Researcher: The target is a type II toxin-antitoxin system RelE/ParE family toxin from Polynucleobacter: MISKKLILLDFANRDADKIIKDTVCDYGLAASLKLIDELEKSLRRIGRYPKLGSLRIGQEISFDNLRSYALKKAPYIIFYLEHEEYIGVIRILHQKQDIPFWLENLG

The starting antibody Fv is: VH: QVQLVQSGAEVKKPGASVKVSCETSGYTFTSHLISWVRQAPGHGLEWMGWIKPSSGYTNYAQKLQGRVTMTTDTSTSTAYMELRSLRSDDTAVYYCARGRDGSVSLAYWGQGTLVTVSS VL: DIQMTQSPSSVSASVGDRVTITCRASQGIKSDLAWFQHKPGKAPKLLIYAASSLQSGVPSRFSGSGSGTDFTLTISSLQPEDFATYYCQQYWSPSFTFGQGTRLEIK

Computed backbone of the complex, before any changes:
């Protein structure tokens, strides 16, 4: 089975950069490298199995086809949409953030 | 049996470039950063930068920014460091190093490569 | 960049002496500090990582302590083979930095 191409959109890239930067500031380089590895692993898995992410949050906020994938070793959730030719990651948010608010601020 | 084996000594003129190789074995090449460290005669150890082989992402020492490029070739498990616009004070022994498993503390070192810059 | 300042710059001691070398970071690095031994013509050798953890194969006469900004390397009973230059190095920040070194001379 071939992985579908996965693209981090503008807001998701900014989310990842902030998460990495905050982790370095609070916990140092070694912790941020472990987090980066966990993110990369999760993104590869989404690319291989796009339907693994739950539709539940999308249904709760009336965001059609929105899937969510929670990281196993960090309190972050990847939000993405599966398109015909690619997967678009739209946000990466902490599980305690106001998720409906941050998903409403997409351009 | 992690091993890092570096290319041989080089003699260069000011203004030239040098590219030092670091061939690794005994572990999964993309699982750890590769750092480059140098020591000029009569001076202490100086960290030059590191590269994350899985992504190609690099971080360089501020004083070397713009003159150094670090790359990898995952098919040969080899890291490279290129230093351009060489000056006589770039004369040093250059080392590659890899961190401990699960860490970035530099436990494994190449044998060193002497680069001499003279007219 | 985080500056690492070692003290003293050199020390002369006899076999059997207890030798202490200190390292101060310009900002907090928690315990992300390593100590290296470096002899002419050889690659640096990792002695201590995580401020106080002894690297495999290193004699137990070497010990490290400290956290935050102030760190110490101790050699409890100096041996003739301990003649070398010693460096501390922080790896908390993405930009690693070494101390200037402490040269240990045997009387």
């Amino acid at each position: 089975m071939i992985s579908k191409k996965l693209i981090l959109l503008d807001f998701a890239n900014r989310d990842a950069d902030k998460i990495i930067k905050d982790t370095v500031c609070d916990y140092g380089l070694a912790a941020s490298l472990k987090l980066i590895d966990e993110l990369e692993k999760s993104l590869r898995r989404i690319g291989r199995y796009p339907k693994l992410g739950s539709l539940r949050i999308g249904q709760e906020i009336s965001f059609d086809n929105l899937r969510s994938y929670a990281l196993k070793k960090a309190p972050y959730i990847i939000f993405y949409l599966e398109h015909e030719e690619y997967i678009g990651v739209i946000r990466i948010l902490h599980q305690k953030q106001d998720i409906p608010f941050w998903l409403e601020n997409l351009g | 049996q992690v091993q890092l084996v570096q290319s041989g000594a080089e003699v260069k003129k000011p203004g030239a470039s040098v590219k030092v190789s670091c061939e690794t074995s005994g572990y999964t090449f993309t699982s750890h950063l590769i750092s480059w460290v140098r020591q000029a005669p009569g001076h202490g150890l100086e960290w030059m930068g590191w590269i994350k082989p899985s992504s190609g992402y690099t971080n360089y020492a501020q004083k070397l920014q713009g003159r150094v490029t670090m790359t990898t070739d995952t098919s040969t498990s080899t890291a490279y460091m290129e230093l351009r616009s060489l000056r006589s004070d770039d004369t040093a022994v250059y080392y590659c190093a890899r961190g401990r498993d699960g860490s970035v503390s530099l436990a494994y070192w190449g044998q060193g490569t002497l680069v001499t810059v003279s007219s | 960049d985080i500056q690492m300042t070692q003290s003293p710059s050199s020390v002369s001691a006899s076999v059997g002496d207890r030798v202490t070398i200190t390292c101060r970071a310009s900002q907090g690095i928690k315990s992300d500090l390593a100590w290296f031994q470096h002899k002419p013509g050889k690659a640096p050798k990792l002695l201590i990582y995580a401020a106080s953890s002894l690297q495999s194969g290193v004699p137990s006469r070497f010990s490290g302590s400290g956290s935050g900004t102030d760190f110490t390397l101790t050699i409890s009973s100096l041996q003739p083979e301990d003649f070398a230059t010693y460096y501390c190095q922080q790896y908390w920040s993405p930009s690693f930095t070494f101390g200037q070194g402490t040269r240990l001379e045997i009387k």

Modeller: Every structure and binding effect discussed here is computed rather than measured.

Researcher: Numbering each chain sequentially, with H: for heavy, L: for light and no prefix for the target, what does L:Y91→F do? This CDR-L3 tyrosine only grazes target L29.

Modeller: Predicted affinity is much lower, and the variant has no reliable pose. So faint a contact doesn't explain this, though the lost hydroxyl may help organize the antibody's own loops.

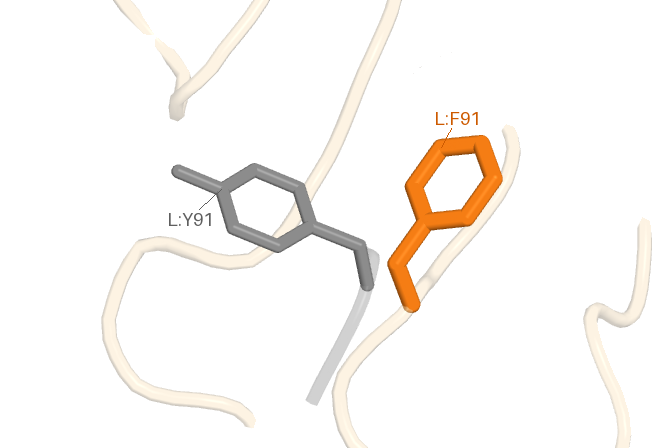
L:Y91→F, with no target residue near enough to draw; close-ups show old side chains in gray, new ones in orange and target residues in blue. The close-ups each come from a single predicted structure, whose polar contacts are dashed; only those that persist from model to model count as bonds in the text.

Researcher: What about H:S55→T/H:G102→L/L:Y91→F? The CDR-H2 serine brushes target E40, the CDR-H3 glycine brushes K34, and the tyrosine grazes L29.

Modeller: Predicted affinity is lower than for the starting design, and the placement is uncertain. The drop is smaller than with L:Y91→F alone, but the heavy-chain replacements can't be judged separately.

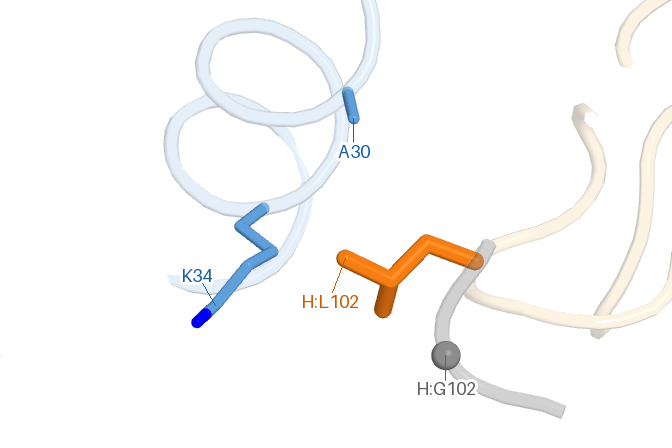
H:G102→L beside target A30 and K34.

Researcher: In CDR-L1, L:K30 hydrogen-bonds to the backbone of target D26. How does L:K30→Y fare?

Modeller: It gives much lower predicted affinity, with no dependable pose. A flexible, positive lysine may suit the surroundings of an aspartate better than a neutral ring.

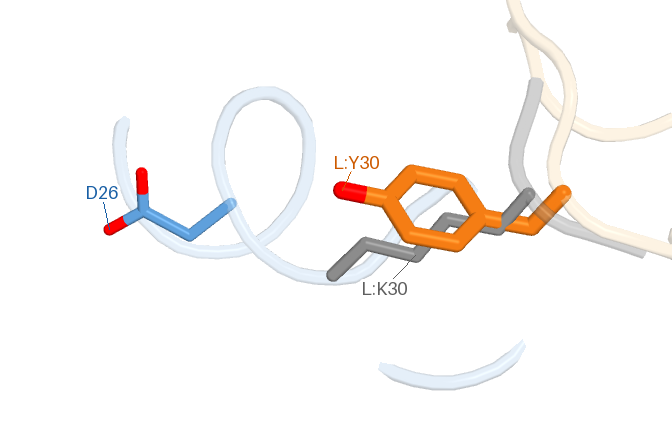
L:K30→Y beside target D26.

Researcher: And L:P94→F? This CDR-L3 proline rests against target V24 and L29.

Modeller: Predicted affinity is higher, making this the running best. The phenylalanine keeps those contacts and reaches target I20. In CDR-H2, H:K52 now also packs against I36, and H:S54 hydrogen-bonds to E40. The ring suits this hydrophobic patch, but the gain may instead come from freeing the loop of proline's constraint.

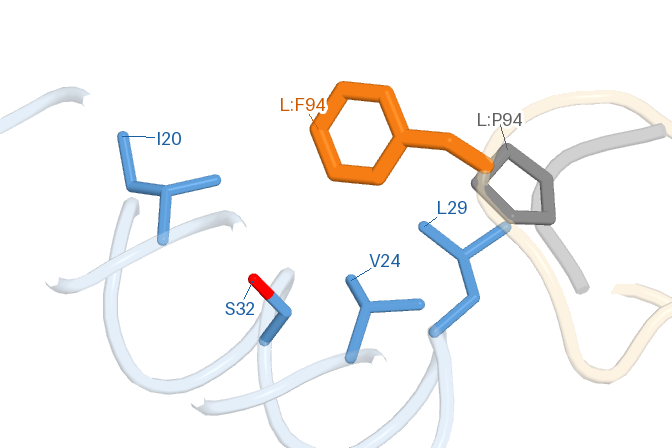
L:P94→F among target I20, V24, L29 and S32.

Researcher: On that background, take H:W50→L/H:K52→Y/L:W92→T. H:W50 now just skims target L29, while H:K52 lies against L33 and I36 and forms salt bridges with D37 and E40. L:W92 covers D26, Y27 and G28, with a backbone-to-backbone hydrogen bond to L29.

Modeller: Predicted affinity falls far below the running best, and no convincing pose emerges. Losing two large rings and a paired charge probably costs too much, though the blame can't be divided.

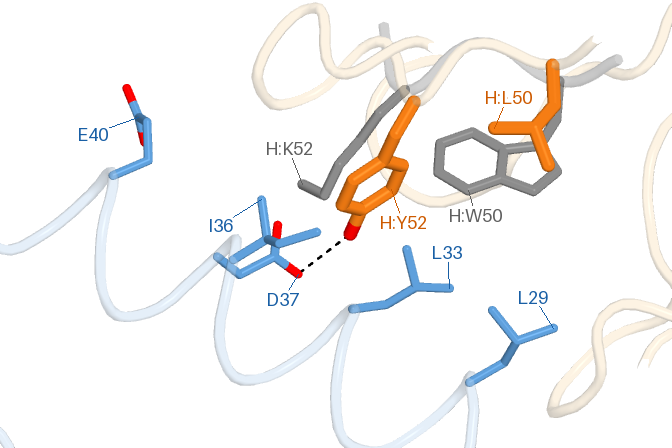
H:K52→Y and H:W50→L near target L29, L33, I36, D37 and E40.

Researcher: What about just H:W50→Y, at that light CDR-H2 contact with target L29?

Modeller: Again predicted affinity is much lower, with no trustworthy placement. The contact alone doesn't account for it. Tryptophan's larger ring may brace neighbouring loops in a way tyrosine can't.

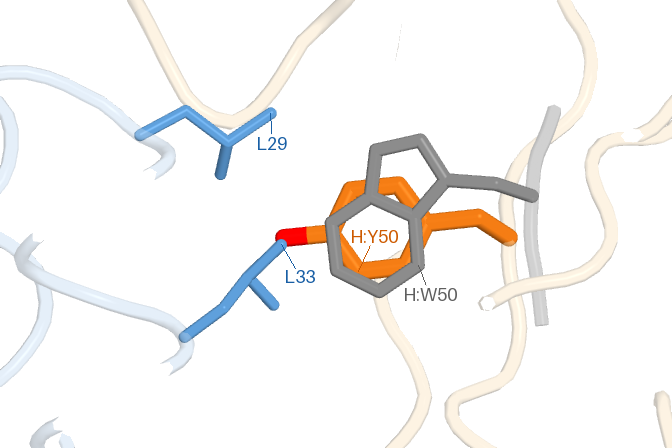
H:W50→Y near target L29 and L33.

Researcher: H:S54 hydrogen-bonds to target E40. What happens with H:S54→R?

Modeller: The predicted affinity is lower. Arginine might seem a natural partner for glutamate, but it ends up close to target R44, and the like charges probably repel.

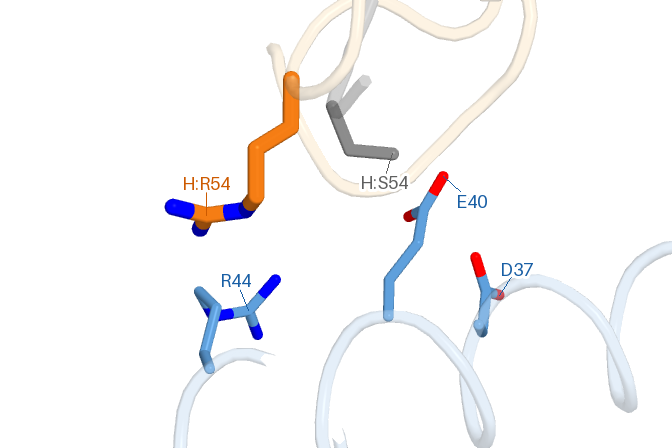
H:S54→R near target D37, E40 and R44.

Researcher: How about H:K52→W, replacing the lysine that lies along target L33 and I36 and pairs with D37 and E40?

Modeller: This variant has much lower predicted affinity and no reliable pose. Lysine offers a hydrocarbon stem to the nonpolar residues and a charged tip to the acids. An aromatic ring can presumably do only the first job.

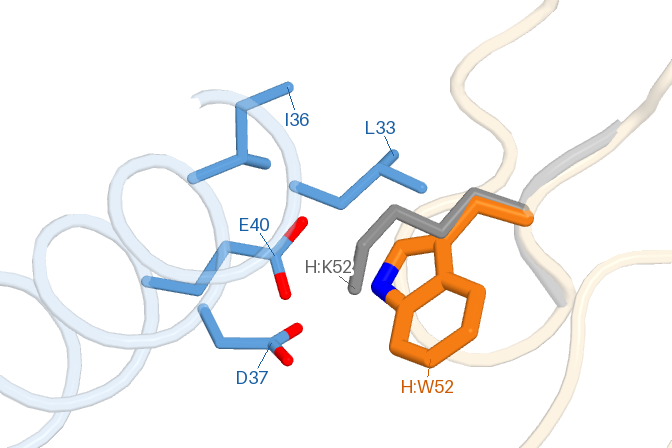
H:K52→W, laid onto the earlier design's pose, with target L33, I36, D37 and E40.

Researcher: L:F94 sits against target I20, V24 and L29. What does L:F94→S do?

Modeller: Predicted affinity is about the same, so the phenylalanine stays. Serine only brushes V24 and L29, while H:W50 settles against L29 and may compensate. This suggests the earlier gain owes more to removing proline than to adding a ring.

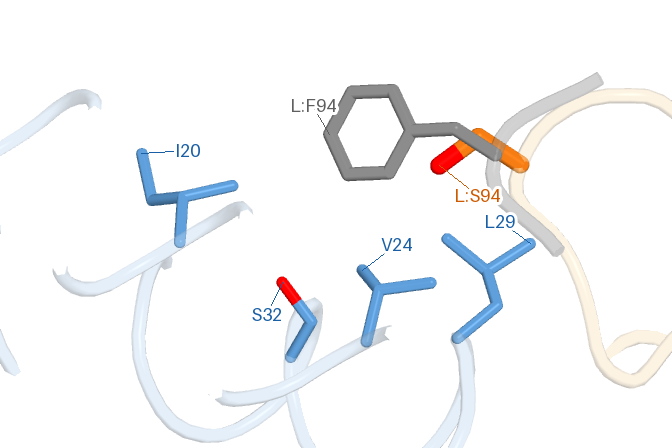
L:F94→S with target I20, V24, L29 and S32.

Researcher: And L:F94→M, against the same I20, V24 and L29 patch?

Modeller: That gives higher predicted affinity and becomes the running best. Methionine packs against target I20 and V24, H:W50 takes up L29, and H:Y57 gains I20. The flexible side chain may cover part of the patch while letting the heavy chain close in.

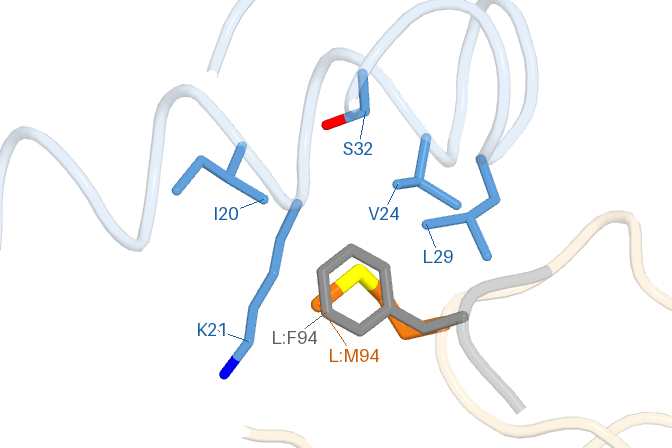
L:F94→M with target I20, K21, V24, L29 and S32.

Researcher: Consider H:S54→T/H:Y57→E/L:Y91→K. The serine hydrogen-bonds to target E40, H:Y57 in CDR-H2 leans on I20 and I36, and L:Y91 grazes L29.

Modeller: Predicted affinity is far lower, and the pose is uncertain. Putting charges beside hydrophobic target residues is a plausible cause, but no replacement is isolated.

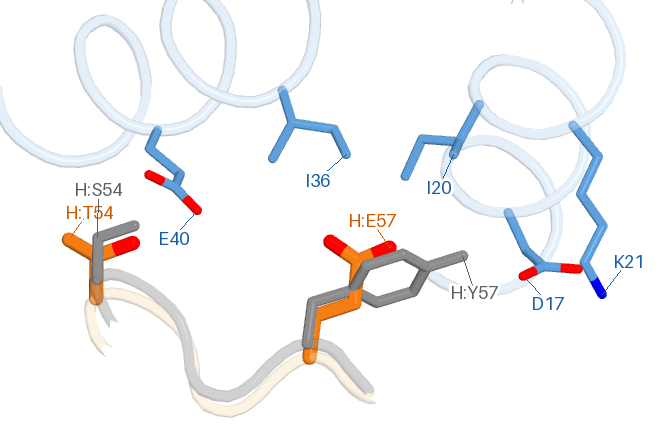
H:Y57→E and H:S54→T, laid onto the earlier design's pose, with target D17, I20, K21, I36 and E40.

Researcher: In CDR-H3, H:V104 lightly touches target L29 and L33. What about H:V104→W?

Modeller: Much lower predicted affinity results, without a credible pose. The site is hydrophobic, but tryptophan may simply be too bulky for it.

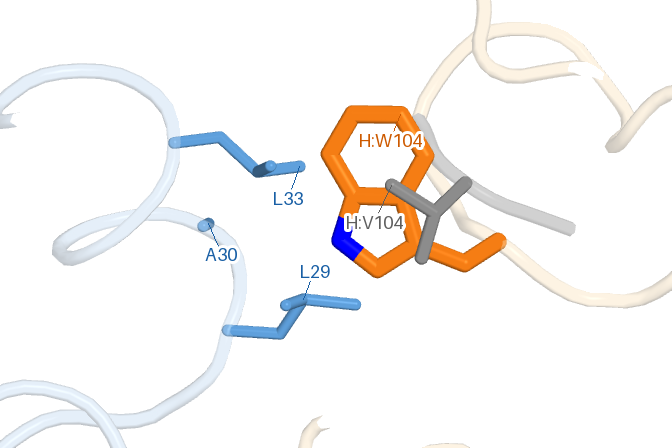
H:V104→W near target L29, A30 and L33.

Researcher: What does H:Y57→F do, where tyrosine leans on target I20 and I36?

Modeller: It leaves predicted affinity essentially unchanged, and the running best keeps its tyrosine. Phenylalanine only skims I36, so neither the hydroxyl nor close packing here seems essential.

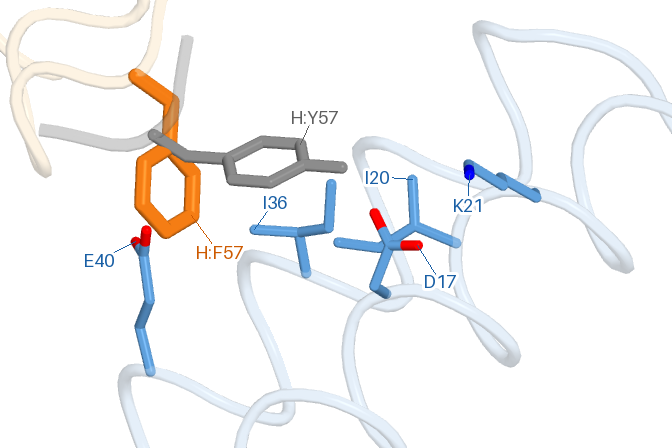
H:Y57→F with target D17, I20, K21, I36 and E40.

Researcher: How does H:V104→L/L:Y91→H/L:M94→F compare? The valine skims target L29 and L33, the tyrosine grazes L29, and the methionine packs against I20 and V24.

Modeller: Predicted affinity is higher, and all three replacements enter the running best. H:L104 nestles against target L29, A30 and L33, L:F94 spans I20, K21, V24 and L29, and L:H91 still only grazes L29. H:S54 loses its bond to E40, and H:Y57 its packing with I20.

Leucine may fill space that valine leaves empty, and histidine may preserve a polar role that phenylalanine can't. Since the replacements come together, none can claim the gain.

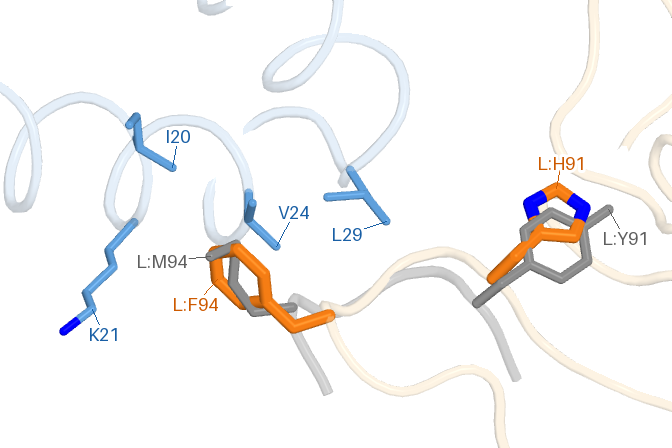
L:M94→F and L:Y91→H with target I20, K21, V24 and L29.

Researcher: And L:S93→R? This CDR-L3 serine makes only glancing contact with target V24 and L29.

Modeller: Here predicted affinity is lower, so serine stays. Arginine packs against target V24 and C25 and hydrogen-bonds to the C25 backbone. The H:S54 bond to E40 and H:Y57 packing with I20 return, but L:W92 loses its packing with D26. That loss may matter, though the contacts don't clearly explain the drop.

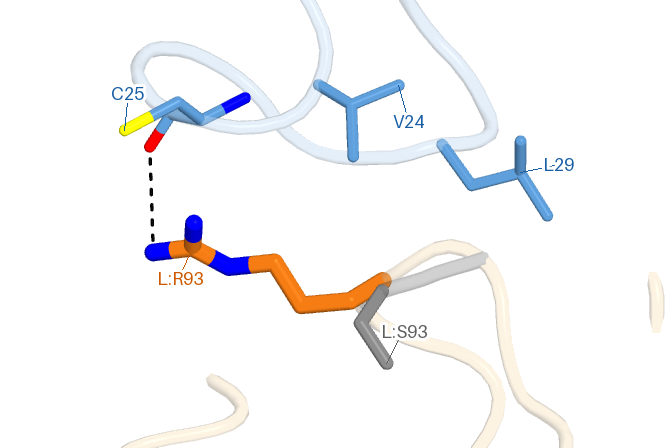
L:S93→R with target V24, C25 and L29.

Researcher: Which design is best overall?

Modeller: The one carrying H:V104→L/L:Y91→H/L:P94→F relative to the start: VH: QVQLVQSGAEVKKPGASVKVSCETSGYTFTSHLISWVRQAPGHGLEWMGWIKPSSGYTNYAQKLQGRVTMTTDTSTSTAYMELRSLRSDDTAVYYCARGRDGSLSLAYWGQGTLVTVSS VL: DIQMTQSPSSVSASVGDRVTITCRASQGIKSDLAWFQHKPGKAPKLLIYAASSLQSGVPSRFSGSGSGTDFTLTISSLQPEDFATYYCQQHWSFSFTFGQGTRLEIK

Its predicted affinity is much higher than the starting design's, and its modelled interface is moderately confident.

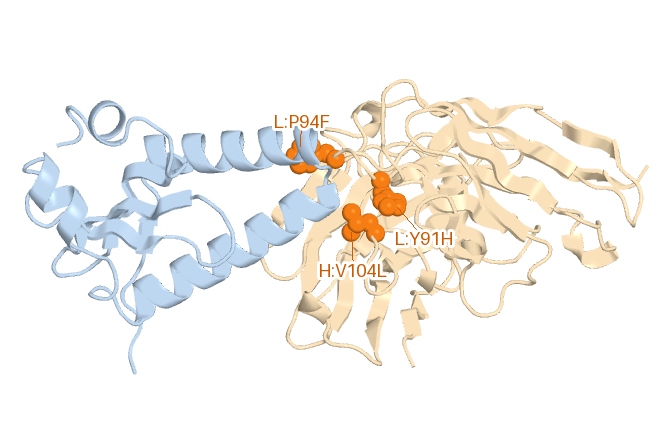
The whole final complex, with the target pale blue, the binder pale orange and side chains that differ from the start as orange spheres.

Researcher: So what does this target want from a binder?

Modeller: The predictions favor hydrophobic cover for its helical surface around L29 and L33, supplied by H:L33, H:W50, H:L104 and L:F96. At H:104, medium-sized leucine fits in the best design. At L:94, methionine or phenylalanine covers target I20 and V24, although serine is tolerated. H:57 accepts either tyrosine or phenylalanine beside I36.

At one edge, L:W92 lies over target D26 to G28 and bonds to the L29 backbone. At the other, acidic D37 and E40 favor lysine at H:52, with small polar neighbours such as H:S55, which hydrogen-bonds to E40 in the best design.

The predictions argue against tyrosine in place of H:W50 or L:K30, tryptophan at H:52 or H:104, arginine at H:54 or L:93, and proline at L:94. L:91 appears to prefer a polar ring over phenylalanine, a reminder that a residue can matter while making little contact with the target.